Design review of a nanobody against a single-stranded DNA-binding protein

The target was the single-stranded DNA-binding protein of an Elusimicrobiota bacterium.

Target sequence: MVVQSYDENKVVLSGRLVQDPVLKYTLSKTPVLRFTLAVNTFYKDKKETLYIPVVAYSELALEVSSLIKKGTRIRVEGRLVNRKIKFSNEEEHKLVEVVANKIEVFAK

Starting nanobody, numbered sequentially along the chain: QVQLVESGGGSVQAGGSLRLSCAASGSSGSIHYMGWYRQAPGKQRELVAAINIDGRTNYADFVKGRFTISRDNAKNTVYLQMNSLKPEDTAVYYCKALGEGDTITLSENAYWGQGTQVTVSS

Backbone model:
């Protein structure tokens, strides 16, 4: 007998933008803000950098789009999702990205 | 400290137009995000339209092209042109400003106006 449970998917990261964010709109005119964070940590006394794509939608996207740029330090709360990317040869790759539900900006 | 002054609300017949204004005073620099929200009795406050300092916008789905947001960065003032008004647009409209100058956390720099009443009669 199997007991059903709810899965959890929550991530909290802080880091700096690798490059200026890109603001685009969906066909339904929803703002979509995309950027990559560089997250620096230490493992066995060596620095490791995680590069993780982040996406924000609608109000959050617009609110932060003019406040963040390359090098801005932020804290992101969100969830991990898969994103499919096709190359010209129809080869598919799956990437993991964060869908943000909260962003805190700490630097100018 | 930033203070927001809304104006332009009032009563209008269905199909009519109103233009809301919200001026930010007391700012030492430009405001990055300004927008309009509304709240009808018994309902949650909801986004109507917002605009950032570079002129990019976000509209709620219910706007359906009837409203246009704009801003004057020199005056730190945001405008909402509301056309083809419907009775369901009746609400208190609030101005929001977020992000002043070079220093910001989103939670610490959000400012809200006191609200202006918009009433649309059938």
């Amino acid at each position: 007998m199997v007991v059903q449970s709810y899965d959890e998917n929550k991530v909290v990261l802080s880091g700096r933008l690798v490059q200026d964010p890109v603001l685009k709109y969906t066909l339904s005119k929803t703002p979509v803000l995309r950027f990559t964070l560089a997250v620096n940590t230490f493992y066995k006394d060596k620095k490791e950098t995680l590069y993780i794509p982040v996406v924000a939608y609608s109000e959050l996207a617009l609110e932060v789009s003019s406040l963040i740029k390359k090098g801005t330090r932020i804290r992101v709360e969100g969830r991990l999702v898969n994103r499919k990317i096709k190359f010209s040869n129809e080869e598919e790759h799956k990437l993991v990205e964060v869908v943000a539900n909260k962003i805190e900006v700490f630097a100018k | 400290q930033v203070q927001l002054v809304e104006s332009g609300g009032g009563s209008v017949q269905a199909g009519g137009s109103l233009r809301l204004s919200c001026a930010a005073s007391g700012s030492s620099g430009s405001i990055h995000y300004m927008g309009w929200y509304r709240q009808a009795p018994g309902k949650q406050r909801e986004l109507v339209a917002a605009i950032n300092i570079d002129g990019r916008t976000n509209y709620a789905d219910f706007v359906k092209g009837r409203f246009t947001i704009s801003r004057d960065n020199a005056k730190n003032t945001v405008y909402l042109q509301m056309n083809s008004l419907k009775p369901e647009d009746t609400a208190v409209y609030y101005c929001k400003a977020l992000g002043e100058g070079d220093t910001i956390t989103l939670s610490e720099n959000a400012y809200w106006g006191q609200g202006t009443q918009v009433t649309v009669s059938s």

All structures and effects on binding were computed rather than measured, and may be mistaken.

The first variant combined Y33→R, T57→K and L98→R and was far less likely to bind than the start, by the model. Binder Y33 had rested against target L62 and E63, L98 had touched that same glutamate, and the T57 backbone had hydrogen-bonded to target Y25. The variant could not be placed reliably, so added positive charge was apparently no substitute for those contacts, even beside acidic residues.

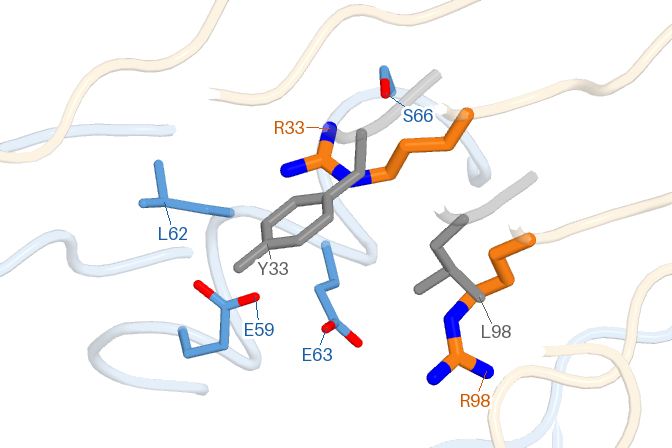
Y33→R and L98→R near target E59, L62, E63 and S66, with old side chains gray, new ones orange and target residues blue. Throughout, dashed lines are the polar contacts of just the one model drawn; a bond that most other predictions lack is treated as absent in the text.

Y33→F with R56→Y was predicted to boost binding and became the best design so far. In CDR1, F33 kept the contacts with target L62 and E63 and added E59, which also gained a salt bridge from binder K96. In CDR2, Y56 lay against target L23 and Y25, whereas arginine had reached only L23, bonding to its backbone. Either ring's broader packing could explain the gain.

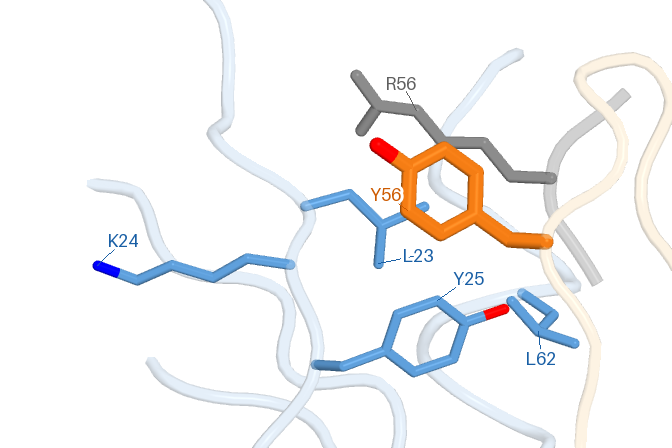
R56→Y beside target L23, K24, Y25 and L62.

F33→N alone was expected to reduce affinity sharply. The phenyl ring had covered target E59, L62 and E63, and with asparagine no dependable complex emerged. A small polar amide probably could not replace its fit against the leucine and the carbon stems of the glutamates.

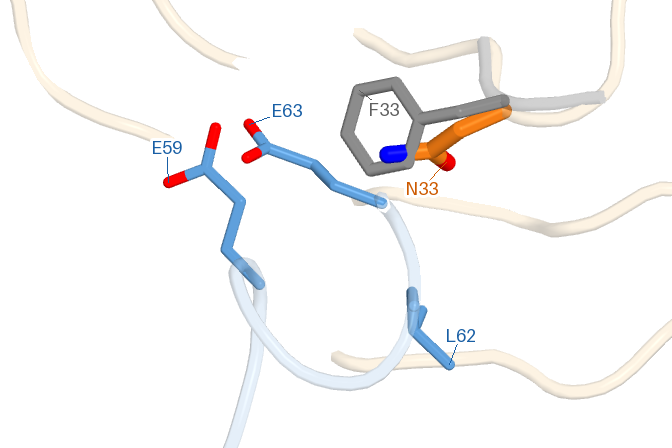
F33→N laid onto the earlier pose, with target E59, L62 and E63.

N58→V in CDR2 made the nanobody more likely to bind, by the model, and was carried forward. Valine retained asparagine's contacts with target P31 and S58 and also reached L62. Its branched, nonpolar side chain plausibly suited the proline and leucine better.

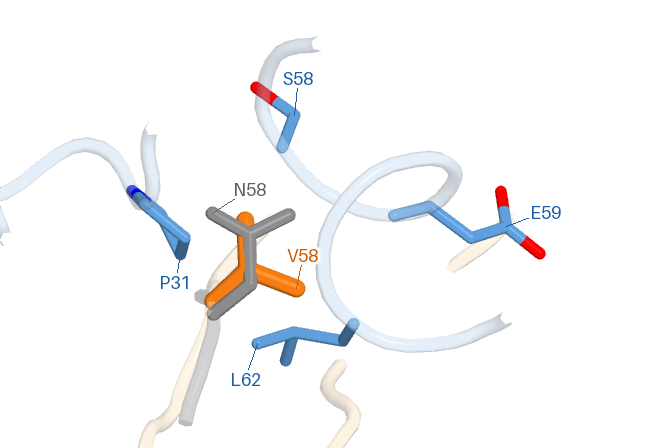
N58→V among target P31, S58, E59 and L62.

Pairing I51→L with Y56→E was predicted to diminish binding. Either residue at binder position 51 only grazed target L62. In the best design so far, Y56 touched target L23, K24 and Y25 and bonded to the L23 backbone; glutamate bonded to Y25 instead and lost K24. Binder N52 also left target L62, and K96 lost its bridge to target E59.

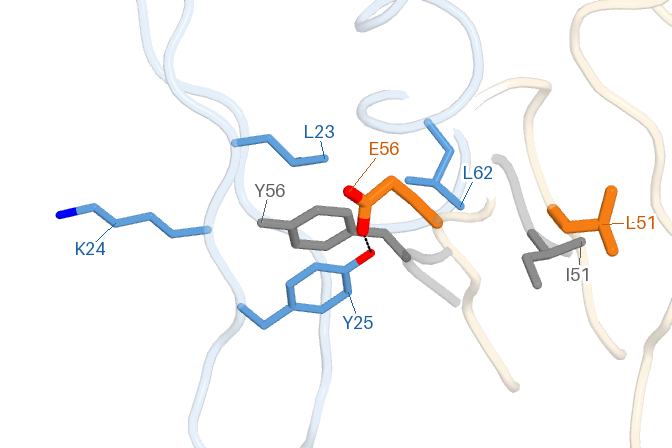
Y56→E and I51→L with target L23, K24, Y25 and L62.

The single change F33→S lowered the expected affinity. Serine touched target E63 but no longer E59 or L62, and binder L106 came away from target V64. A new hydrogen bond from binder N52 to the target L62 backbone apparently did not make up for the missing ring.

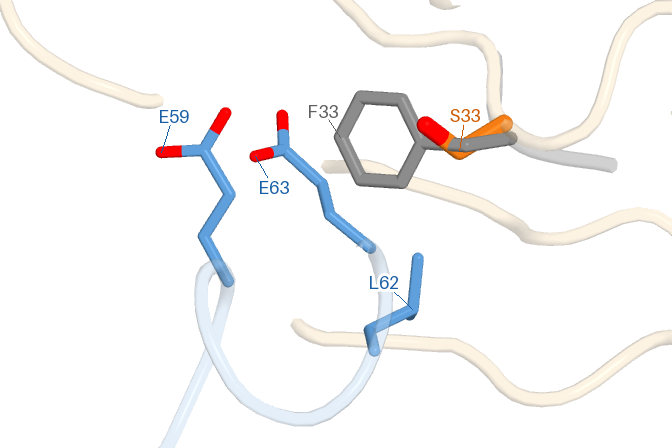
F33→S facing target E59, L62 and E63.

A variant carrying F33→L, I51→T and T57→I was much less likely to bind, by the model. Leucine held target L62 and E63 but fell short of E59. Binder position 51 still only brushed the target, and I57 preserved the backbone bond to target Y25 while losing threonine's additional hydrogen bond. These modest differences did not explain so large a drop.

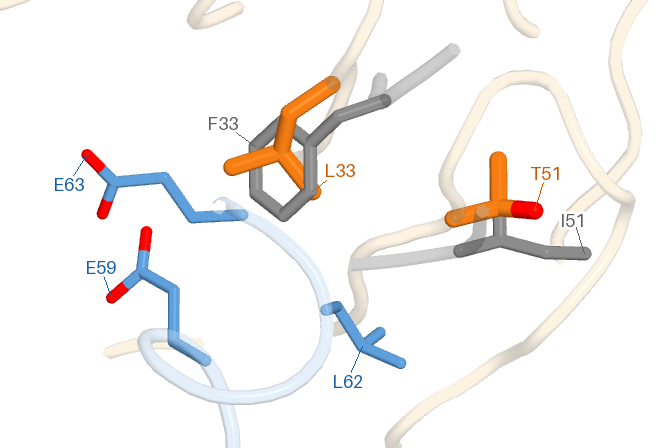
F33→L and I51→T near target E59, L62 and E63.

Together, H32→N, Y56→R and D102→T were predicted to diminish binding greatly. Binder H32 had hydrogen-bonded to target S66 and Y56 had covered target L23 through Y25, while D102 had no consistent partner. The variant had no trustworthy placement. Since the starting design had accommodated R56, that reversion alone was not an obvious cause.

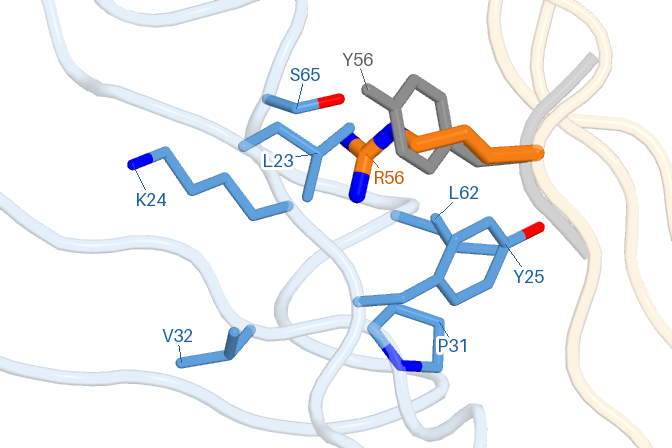
Y56→R superimposed on the earlier pose, with target L23, Y25, P31, L62 and their neighbors.

V58→G was expected to reduce affinity. Valine had sat against target P31, S58 and L62, whereas glycine scarcely reached P31 and L62. Taken with the earlier asparagine, this suggested that the site rewarded nonpolar bulk, although glycine's flexibility may also have mattered.

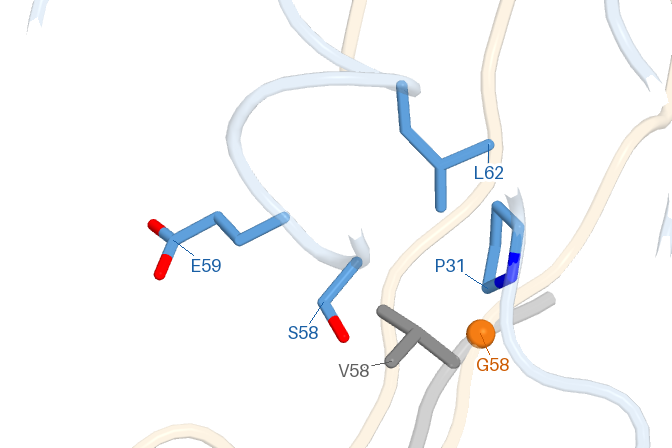
V58→G beside target P31, S58, E59 and L62.

With K96→N and I104→M in CDR3, binding became far less likely, by the model. Binder K96 had formed salt bridges with target E59 and E63, and I104 a backbone bond with target V105. No reliable bound arrangement remained. Losing the charge seemed the likelier cause, since methionine can still bond through its backbone, but neither change was tried alone.

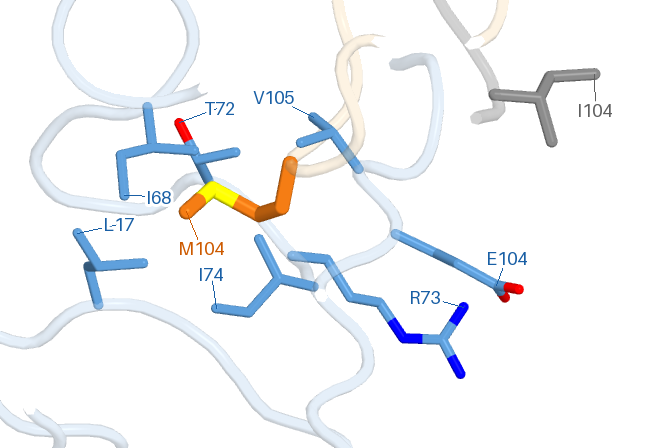
I104→M laid onto the earlier pose, near target I68, I74, E104, V105 and their neighbors.

N52→S, Y56→E and L98→F brought a large fall in expected affinity. Binder N52 had touched target L62 and hydrogen-bonded to S65, Y56 had covered the target's L23 strand, and L98 had leaned on target E63. With all three altered, the complex was too uncertain to show which loss mattered.

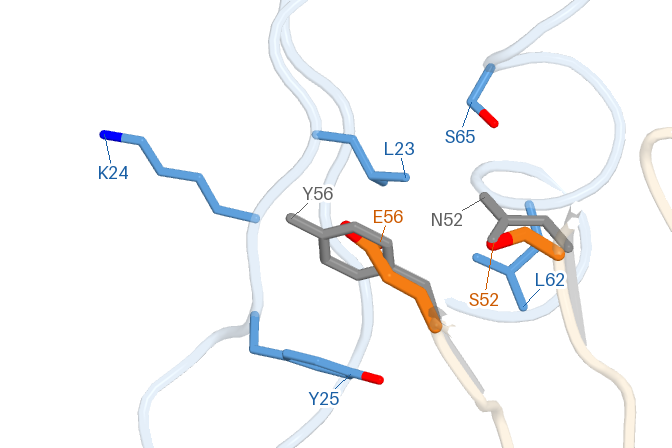
Y56→E and N52→S on the earlier pose, with target L23, K24, Y25, L62 and S65.

Y56→I with L106→S left predicted binding about unchanged, and neither was kept. Isoleucine gave up target K24 and the L23 backbone bond but touched L23, Y25 and L62. Binder position 106 moved from target E63 and V64 to E104, which binder I104 also reached. New hydrogen bonds joined binder T105 to target V105 and binder S107 to target E63, perhaps offsetting the losses.

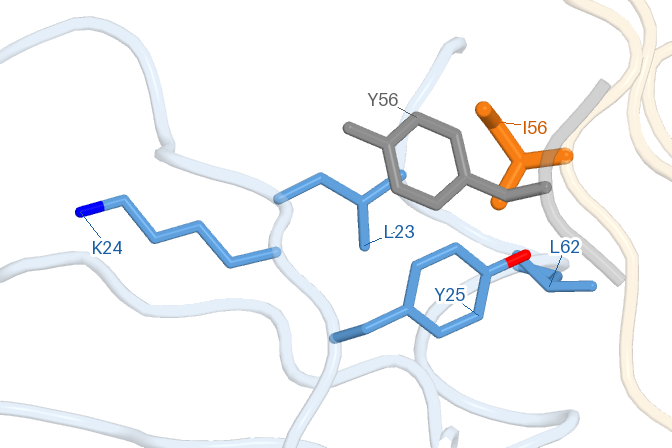
Y56→I against target L23, K24, Y25 and L62.

Combining F33→L with L106→N was predicted to diminish binding. Asparagine touched target K102 in place of E63 and V64. Leucine again missed target E59, which also lost its packing with binder Y37 and its bridge to binder K96. A looser hold on that helix was a plausible cause, though either change could have contributed.

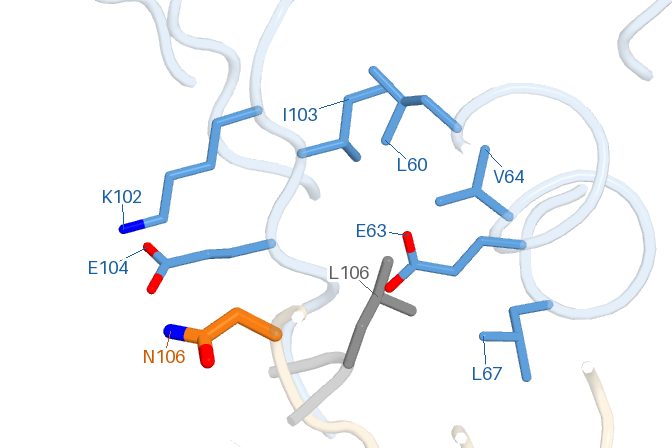
L106→N near target E63, V64, K102, E104 and surrounding residues.

The variant with N52→L, Y56→G and D102→E was far less likely to bind, by the model, and found no convincing position on the target. Leucine could not supply N52's side-chain bond to target S65, and glycine had nothing to lay across target L23 and Y25. Binder D102 had made no lasting contact, so suspicion fell mainly on the CDR2 changes.

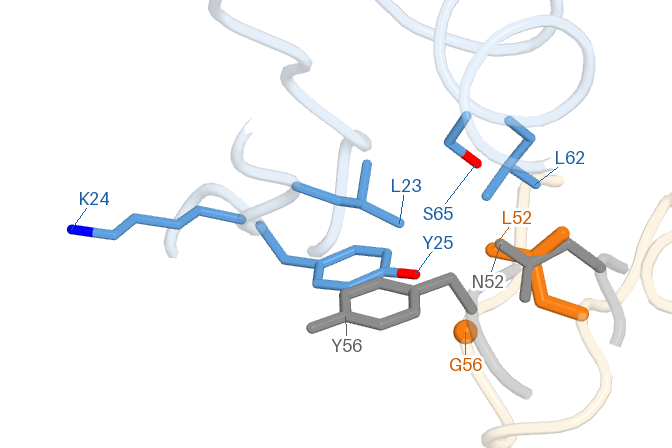
N52→L and Y56→G on the earlier pose, with target L23, K24, Y25, L62 and S65.

Y56→Q and D102→V together were expected to reduce affinity. Glutamine still touched target L23 but lost K24, Y25 and the backbone bond. Binder N52 and L106 also slipped from target L62 and V64, respectively. Binder position 102 had no steady partner before or after, which pointed tentatively to the missing ring.

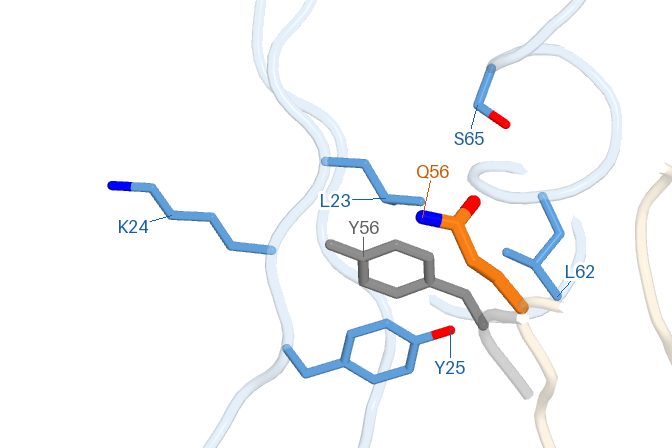
Y56→Q beside target L23, K24, Y25, L62 and S65.

The CDR3 changes I104→D, S107→N and E108→A were expected to enhance affinity, and all were kept. The backbone bond from binder position 104 shifted from target V105 to A107. Where serine had been unengaged, binder N107 bonded to the backbones of target I103 and V105 and rested on the latter. Binder L106 left target V64, gaining a backbone bond to V105 and contact with A107, while binder position 108 stayed free. Closer pairing with this target strand probably helped, though no change was isolated.

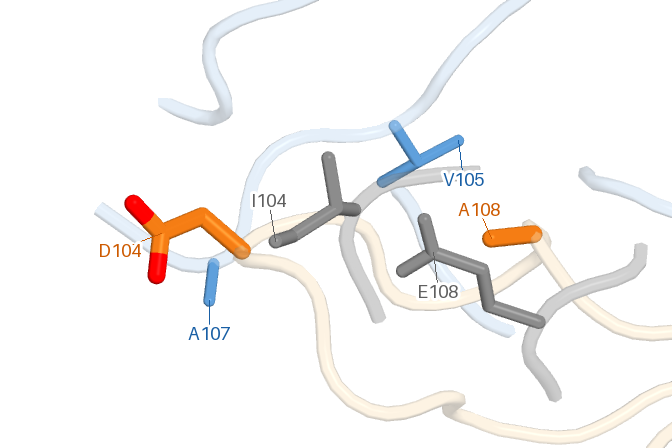
I104→D and E108→A with target V105 and A107.

That variant was the best overall, carrying Y33→F, R56→Y, N58→V, I104→D, S107→N and E108→A. By the model it was far more likely to bind than the start, with moderate confidence in its interface.

Final nanobody: QVQLVESGGGSVQAGGSLRLSCAASGSSGSIHFMGWYRQAPGKQRELVAAINIDGYTVYADFVKGRFTISRDNAKNTVYLQMNSLKPEDTAVYYCKALGEGDTDTLNANAYWGQGTQVTVSS

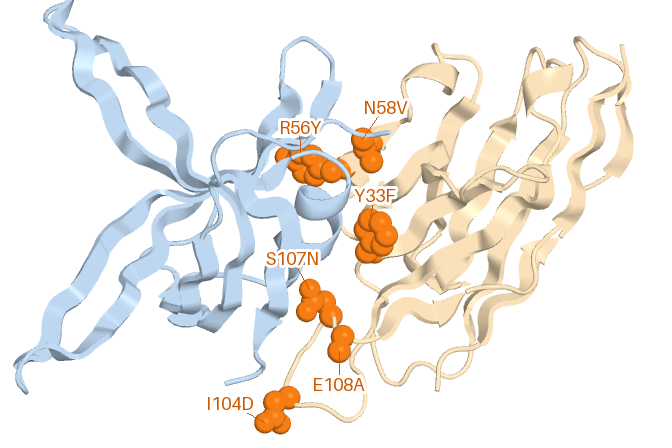
The final complex, with the target pale blue, the binder pale orange and side chains differing from the start as orange spheres.

At the target's E59 to L67 helix, the predictions favored nonpolar packing flanked by polar partners. Phenylalanine served best at binder position 33, across target E59, L62 and E63, and valine at 58, against target P31 and L62. Binder K96 supplied the positive charge for both glutamates, with L47 and L98 packed alongside, while binder H32, Y37 and N52 hydrogen-bonded to target S66, E59 and S65, respectively. None of these supporting residues was changed alone.

At the neighboring strands, the predictions favored a large, mostly nonpolar residue at binder position 56 over target L23 and Y25, either tyrosine or possibly isoleucine. They also favored a CDR3 whose D104, L106 and N107 bonded to the target backbone from I103 to A107. They argued against small polar residues at binder position 33 and glycine at 58 and, from combined changes only, against removing K96 or N52, putting glutamate, glutamine or glycine at 56, or crowding arginines onto the acidic helix.